The starting design is an 88-residue minibinder that lays its first and fourth helices across the strands and neighbouring loops of its target, a fibronectin-binding protein from Hyphomicrobiales.

Target sequence, possibly a single domain: MIRTICAVLALNLAAPALADTLKLASTYDEVGTNADGSKYTGTATVDVISDTTFSIKWKIGSTVYSGFGMRRGDMLAATYQVNGQPGLIIYTVGDGGVLTGNWSIRGENGNGTDRLTPRN

Starting binder sequence: DEYLSELIDLVQELNDAKNNKDAGIAVAKKLLKTLKKYGEDGEFTKDIKKALKKLQKASDADAKAKIKDIEDLLIDYVHEYVEAQEAQ

Backbone model:
């Protein structure tokens, strides 16, 4: 159970009611690595559905992947599909709301990484 | 959902164990204990038991593939579990 207190973000505009609640950004810049070590970049958008659920879309090049996930503390986990194969990504929330994730896809050897940086 | 959180941890543990046959066996046994703890005793449990037997019989050279087979089963199961939660 890692809670959060803010590092009070020096950039916020005195929105004091949000200091103790970690809020997911709506959009992120994305960089990652595939299981073979090749790199990719893109964007991601997050739609909060409830206190513990969200949907997420990753756009990499012209392809959009969609996922549904659950949040528990500083961990977000989402499932998605790539060419009909399910995958799982697990993010840890770090400083500045950066999401650092590790993913695996059924049938694909190895795993990849994904880092989402809030666009504010 | 404590069950989902434990299953997700086991996916990570399987991936961390991918290059070590004995570690993969230990994680698969831990998975079976977790399934029993939460009352899963159906087809998924049978599939994991079968895949574990194949891993136990595998050479060290083949073990990575057998561990991946177990990981794939668990990813499928987690995906279906999450979809069922979403349908609520």
């Amino acid at each position: 159970m890692i809670r959060t207190i803010c590092a009070v973000l020096a950039l916020n505009l005195a929105a004091p009611a949000l200091a103790d609640t970690l809020k997911l950004a709506s959009t992120y810049d994305e960089v990652g690595t595939n299981a073979d070590g090749s790199k990719y970049t893109g964007t991601a958008t997050v739609d909060v559905i409830s206190d513990t659920t969200f949907s997420i879309k990753w756009k990499i090049g012209s392809t959009v992947y969609s996922g549904f996930g659950m949040r528990r503390g500083d961990m977000l986990a989402a499932t998605y599909q790539v060419n009909g194969q399910p995958g799982l990504i697990i993010y840890t929330v770090g400083d500045g709301g950066v999401l650092t994730g590790n993913w695996s896809i059924r049938g694909e050897n190895g795993n990849g990484t994904d880092r989402l940086t809030p666009r504010n | 959902d404590e069950y989902l959180s434990e299953l997700i941890d086991l996916v990570q543990e399987l991936n961390d164990a991918k290059n070590n046959k004995d570690a993969g066996i230990a994680v698969a046994k831990k998975l079976l204990k977790t399934l029993k703890k939460y009352g899963e005793d159906g087809e998924f449990t049978k599939d994991i038991k079968k895949a574990l037997k194949k891993l136990q019989k595998a050479s060290d050279a083949d073990a990575k593939a057998k561990i991946k087979d177990i990981e794939d089963l668990l990813i499928d199961y987690v995906h279906e579990y999450v979809e069922a939660q979403e349908a609520q």

On the binder's helix 1, L4, I8 and V11 cover a hydrophobic patch made of target M70, A77, L88 and I90. Helix 4 meets the target's S104 to E108 stretch with charged K68, E71, D72 and D76, then crosses the strands with I75, V78, H79 and V82.

Every structure and change in binding here is computed, with nothing measured. Each mutant is compared with the parent sequence, the best design so far.

## Mutant 1: E71Q

If E71Q were made, would it lose grip on the target?

Result: Yes, its predicted grip loosens. Binder E71 hydrogen-bonds to target S104. Glutamine has a similar shape without the charge, yet the mutant cannot be placed reliably on the target. The carboxylate may be the better partner for the serine hydroxyl, and E71 stays.

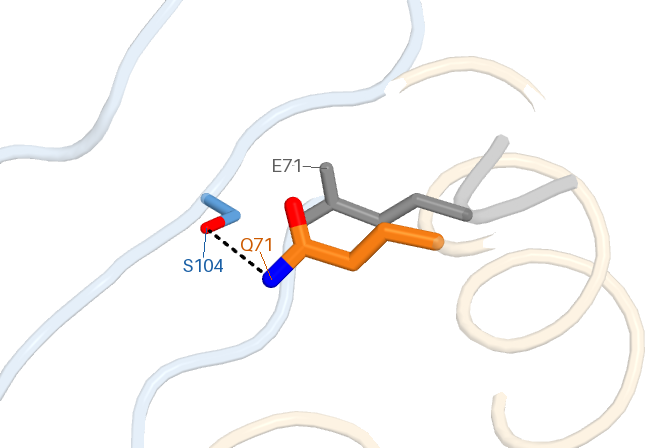
E71Q beside target S104, with the old side chain gray, the new one orange and target residues blue. The close-ups each come from a single predicted structure, whose polar contacts are dashed; the text counts only contacts that most of the models share.

## Mutant 2: K68R/E71H

Can I order K68R/E71H without worrying about losing binding?

Result: No, binding is expected to drop. In the parent sequence, K68 hydrogen-bonds to the backbone of target I105 and E108, while E71 holds target S104. The mutant's binding mode is uncertain, and this pair alone cannot show which mutation is responsible. Neither is kept.

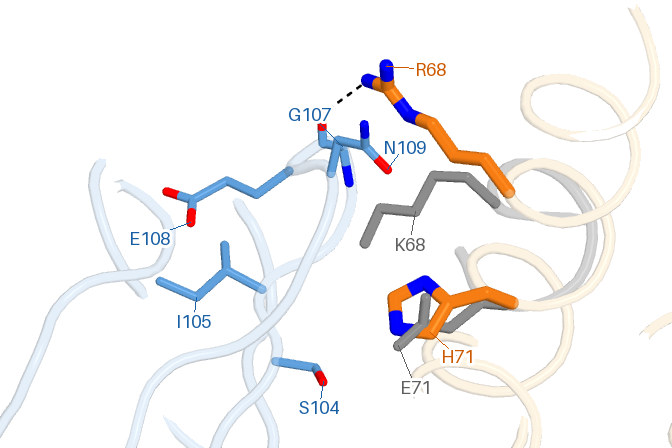
K68R/E71H near target S104, I105, G107, E108 and N109.

## Mutant 3: D72E

Does D72E improve binding to the target?

Result: No, it makes predicted binding worse. Binder D72 rests against target R106 and hydrogen-bonds to the G107 backbone. Glutamate keeps the charge but adds a carbon, which might overshoot that backbone, although no dependable complex emerges to confirm this. D72 stays.

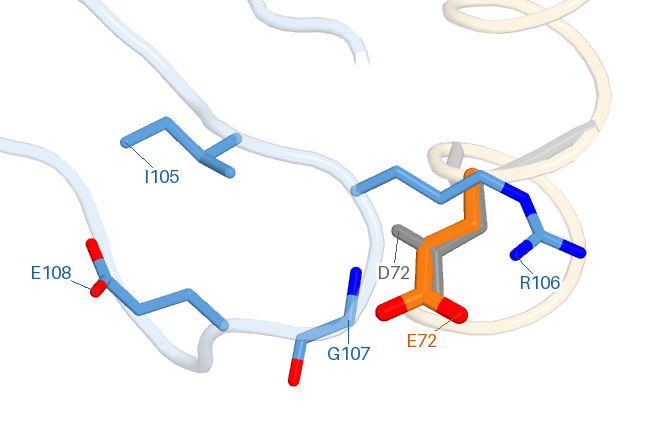
D72E overlaid on the parent's pose, beside target I105 through E108.

## Mutant 4: V11M

Would a V11M binder lose its hold on the target?

Result: No, its modelled hold tightens. Both side chains contact target L88 from helix 1, and elsewhere binder I75 gains contact with target R106. The longer, flexible methionine plausibly settles into the hydrophobic patch better than valine. V11M joins the parent sequence.

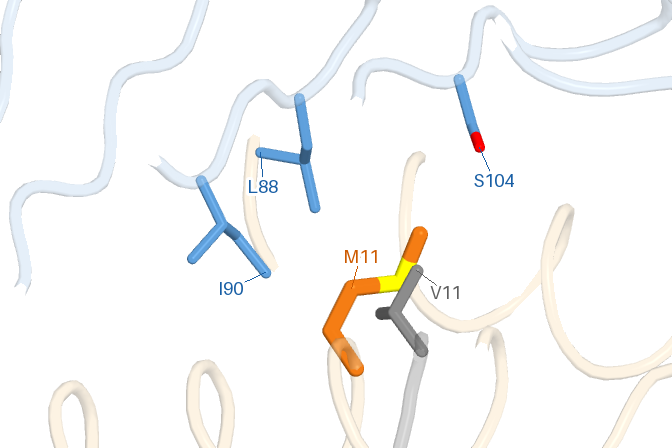
V11M with target L88, I90 and S104.

## Mutant 5: K68R

Can I make K68R on its own without sacrificing binding?

Result: No, predicted binding falls sharply. Binder K68 offers a compact ammonium group to the backbone of target I105 and E108, whereas the arginine mutant finds no convincing placement. Its broad, flat tip may fit this loop poorly despite carrying the same charge. K68 stays.

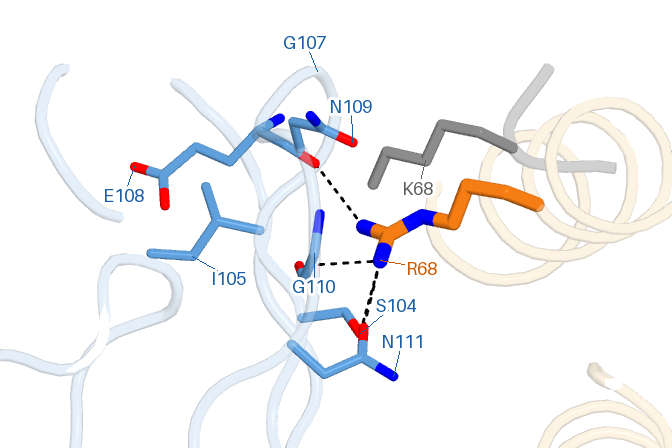
K68R beside target S104, I105 and G107 through N111.

## Mutant 6: L4F

Does L4F strengthen binding?

Result: Yes, the predicted gain is large. Near the start of helix 1, leucine contacts target M70, while phenylalanine reaches both M70 and A77. The aromatic ring probably buries more of this nonpolar surface. L4F is carried forward with V11M.

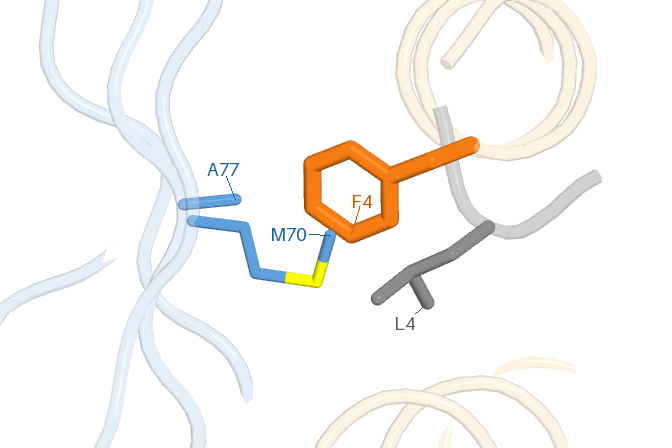
L4F with target M70 and A77.

## Mutant 7: E71H

If E71H were made alone, would the binder's grip slip?

Result: Yes, its computed grip loosens greatly. Histidine only grazes target S104 and N111, giving up glutamate's hydrogen bond to S104. Binder I8 also loses contact with target L88, and binder K18 loses a hydrogen bond to target N111. Together with E71Q, this suggests that being polar is not enough here. The parent sequence is unchanged.

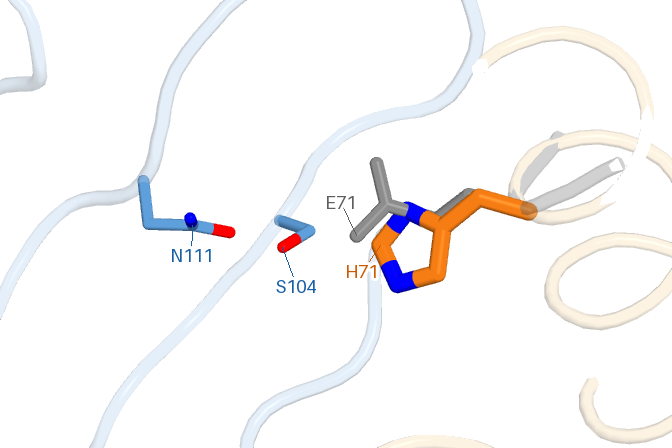
E71H near target S104 and N111.

## Mutant 8: K68R with F4

With F4 in the binder, can I order K68R and count on keeping binding?

Result: No, binding is expected to drop steeply. Arginine keeps the hydrogen bonds to the backbone of target I105 and E108 and also bonds to that of G110, while binder M11 loses contact with target I90. These contacts do not readily explain so large a penalty. The mutation is discarded.

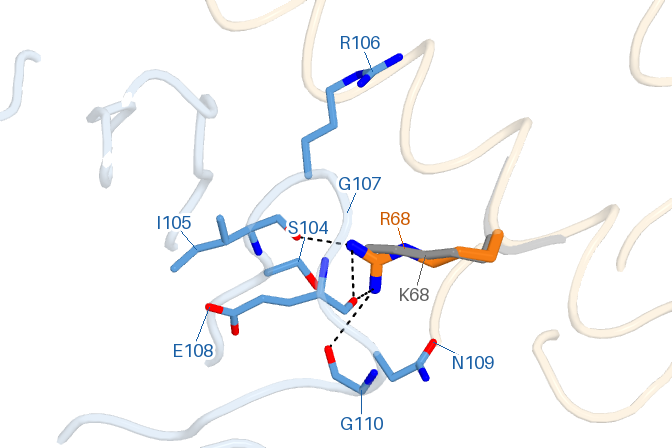
K68R alongside target S104 through G110.

## Mutant 9: V78I/V82L

Does V78I/V82L improve binding to the target?

Result: Yes, by a wide predicted margin. On helix 4, I78 lies against target L88 as valine did. At binder position 82, valine touched target F68 and T79, whereas leucine covers G69, M70, A78 and T79. Binder F4 also reaches target M75, binder H79 switches its hydrogen bond from target Q81 to T79, and binder I8 leaves target L88.

The larger side chains probably fill the space over the strands better, though their separate contributions are unknown. Both enter the parent sequence.

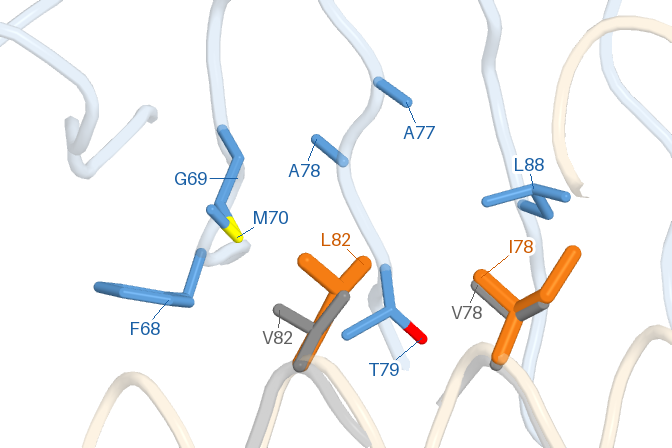
V78I/V82L with target F68 through M70, A77 through T79, and L88.

## Mutant 10: I75V

Would I75V weaken the binder's grip?

Result: Yes, the modelled grip weakens. Binder I75 spans target P86, S104 and R106, while the shorter valine contacts G87 and L88 instead. Binder E71 gains a hydrogen bond to target N111, but binder F4 loses target M75. Isoleucine's extra carbon seems useful for bridging strand and loop, and I75 stays.

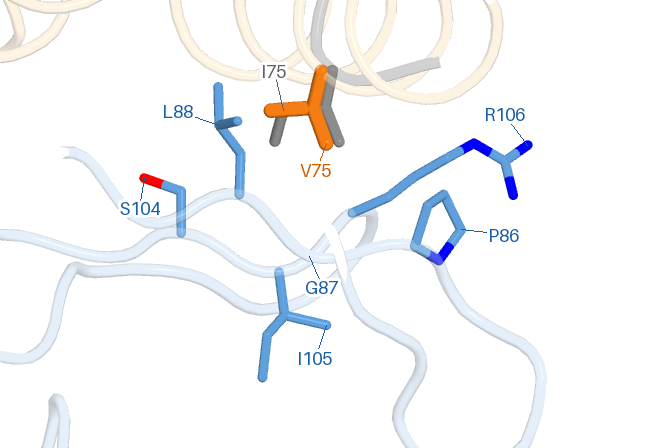
I75V with target P86 through L88 and S104 through R106.

## Mutant 11: S5H

Can I order S5H without putting binding at risk?

Result: Yes, binding is predicted to hold steady. On helix 1, serine hardly reaches target R72 and M75, whereas histidine rests against both. The added contact brings no clear benefit, so the parent sequence keeps S5.

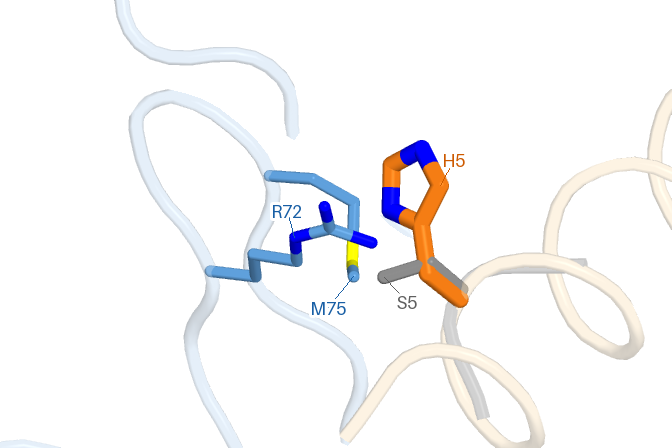
S5H beside target R72 and M75.

## Mutant 12: K68R with I78 and L82

Does K68R improve binding once the binder carries I78 and L82?

Result: No, computed binding is much worse. Arginine preserves the hydrogen bonds to the backbone of target I105 and E108 but loses lysine's close packing against G107 and E108. A new contact between binder H79 and target T79 does not compensate. The repeated penalty suggests that the loop selects for shape as well as charge, and K68 stays.

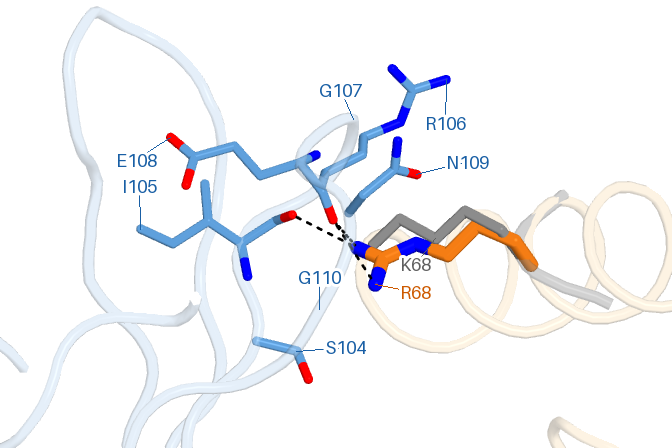
K68R with the target segment from S104 to G110.

## Mutant 13: D72F

If D72F were made, would it lose grip on the target?

Result: Yes, its grip is predicted to loosen. Phenylalanine lies along target R106, G107 and E108 but cannot make aspartate's hydrogen bond to G107. Binder K68 loses its bonds to the target's I105 and E108 backbone, and binder K18 its bond to target N111. Binder K68 and L82 do gain contact with target N109 and F68, respectively, but packing appears a poor substitute for this polar network. D72 is retained.

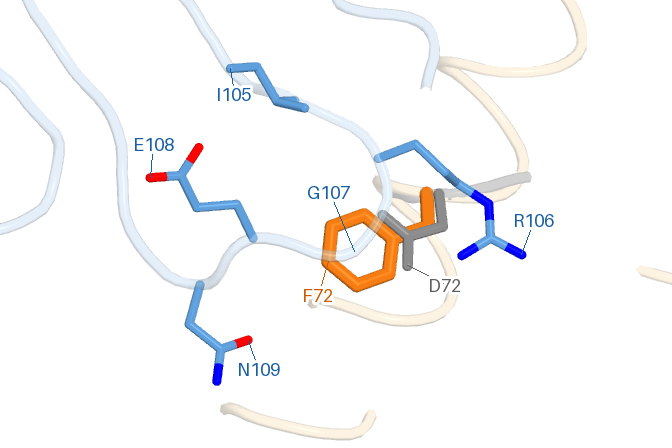
D72F beside target I105 through N109.

## Mutant 14: N15D

Can I order N15D without worrying about losing binding?

Result: Yes, predicted binding stays about the same. From helix 1, asparagine and aspartate both hydrogen-bond to target N111, so the added charge seems to matter little. The parent sequence keeps N15.

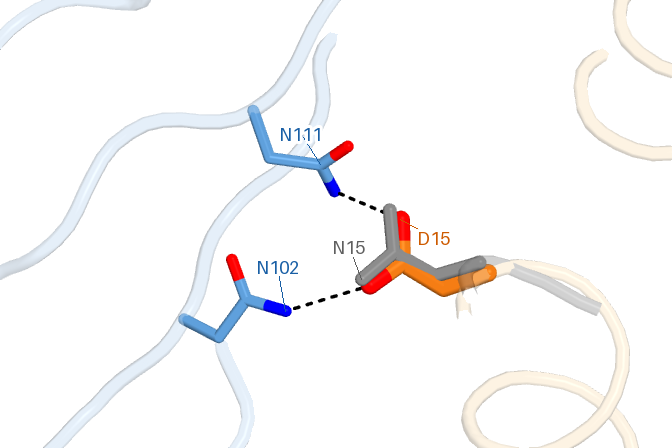
N15D near target N102 and N111.

## Mutant 15: I75Y/E86Q

Does I75Y/E86Q improve binding?

Result: No, it makes predicted binding far worse. In the parent sequence, I75 sits among target P86, S104 and R106, and binder E86 leans on target F68. The mutant yields no trustworthy arrangement of the complex. Tyrosine may be too bulky, but its effect cannot be separated from that of E86Q. Both are dropped.

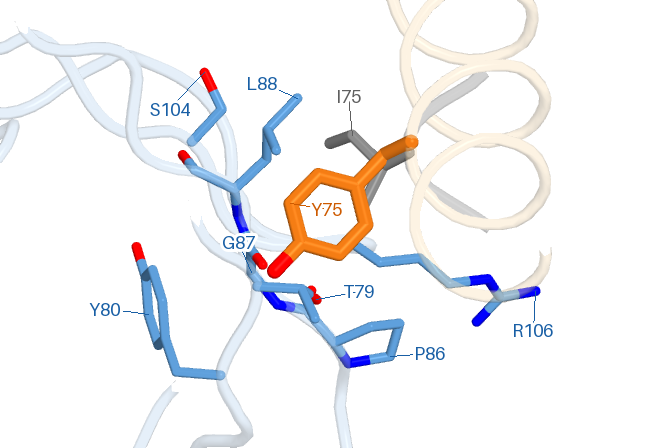
I75Y overlaid on the parent's pose, with target residues including P86, G87, L88, S104 and R106.

## Mutant 16: M11L

Would M11L loosen the binder's hold?

Result: Yes, its computed hold loosens. Binder M11 touches target L88 and I90, while leucine keeps only L88, which binder I75 now also contacts. As with valine, a shorter, branched side chain seems to lack methionine's reach. M11 stays.

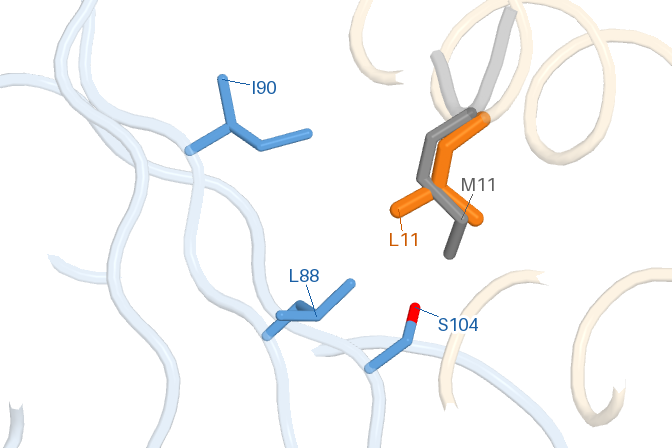
M11L with target L88, I90 and S104.

## What the target wants

The best design overall is L4F/V11M/V78I/V82L. It is predicted to bind far better than the starting design, and its interface is modelled with confidence.

Final binder sequence: DEYFSELIDLMQELNDAKNNKDAGIAVAKKLLKTLKKYGEDGEFTKDIKKALKKLQKASDADAKAKIKDIEDLLIDYIHEYLEAQEAQ

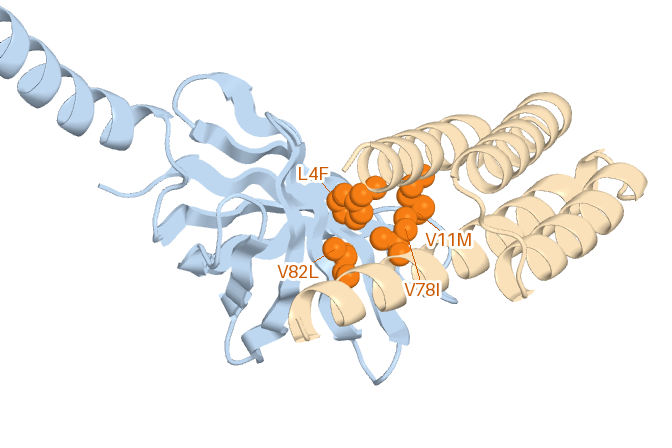
The final complex, with the target pale blue, the binder pale orange and side chains that differ from the start as orange spheres.

Over the target's strands, the predictions favor generous hydrophobic side chains. The binder does best with aromatic F4 against target M70, M75 and A77, and with long, flexible M11 across target L88 and I90. Binder I78 and L82, tested only together, cover target L88 and the surface around M70 and T79. At binder position 75, isoleucine is preferred to the smaller valine.

Along target S104 to E108, the predictions favor the binder's original polar residues: lysine at 68 and aspartate at 72 to bond with the backbone, and glutamate at 71 for target S104. Binder positions 5 and 15 are more forgiving, accepting histidine and aspartate, respectively. The changes to avoid are K68R, E71Q, E71H, D72E and D72F in the polar network, along with M11L, I75V and the I75Y/E86Q pair.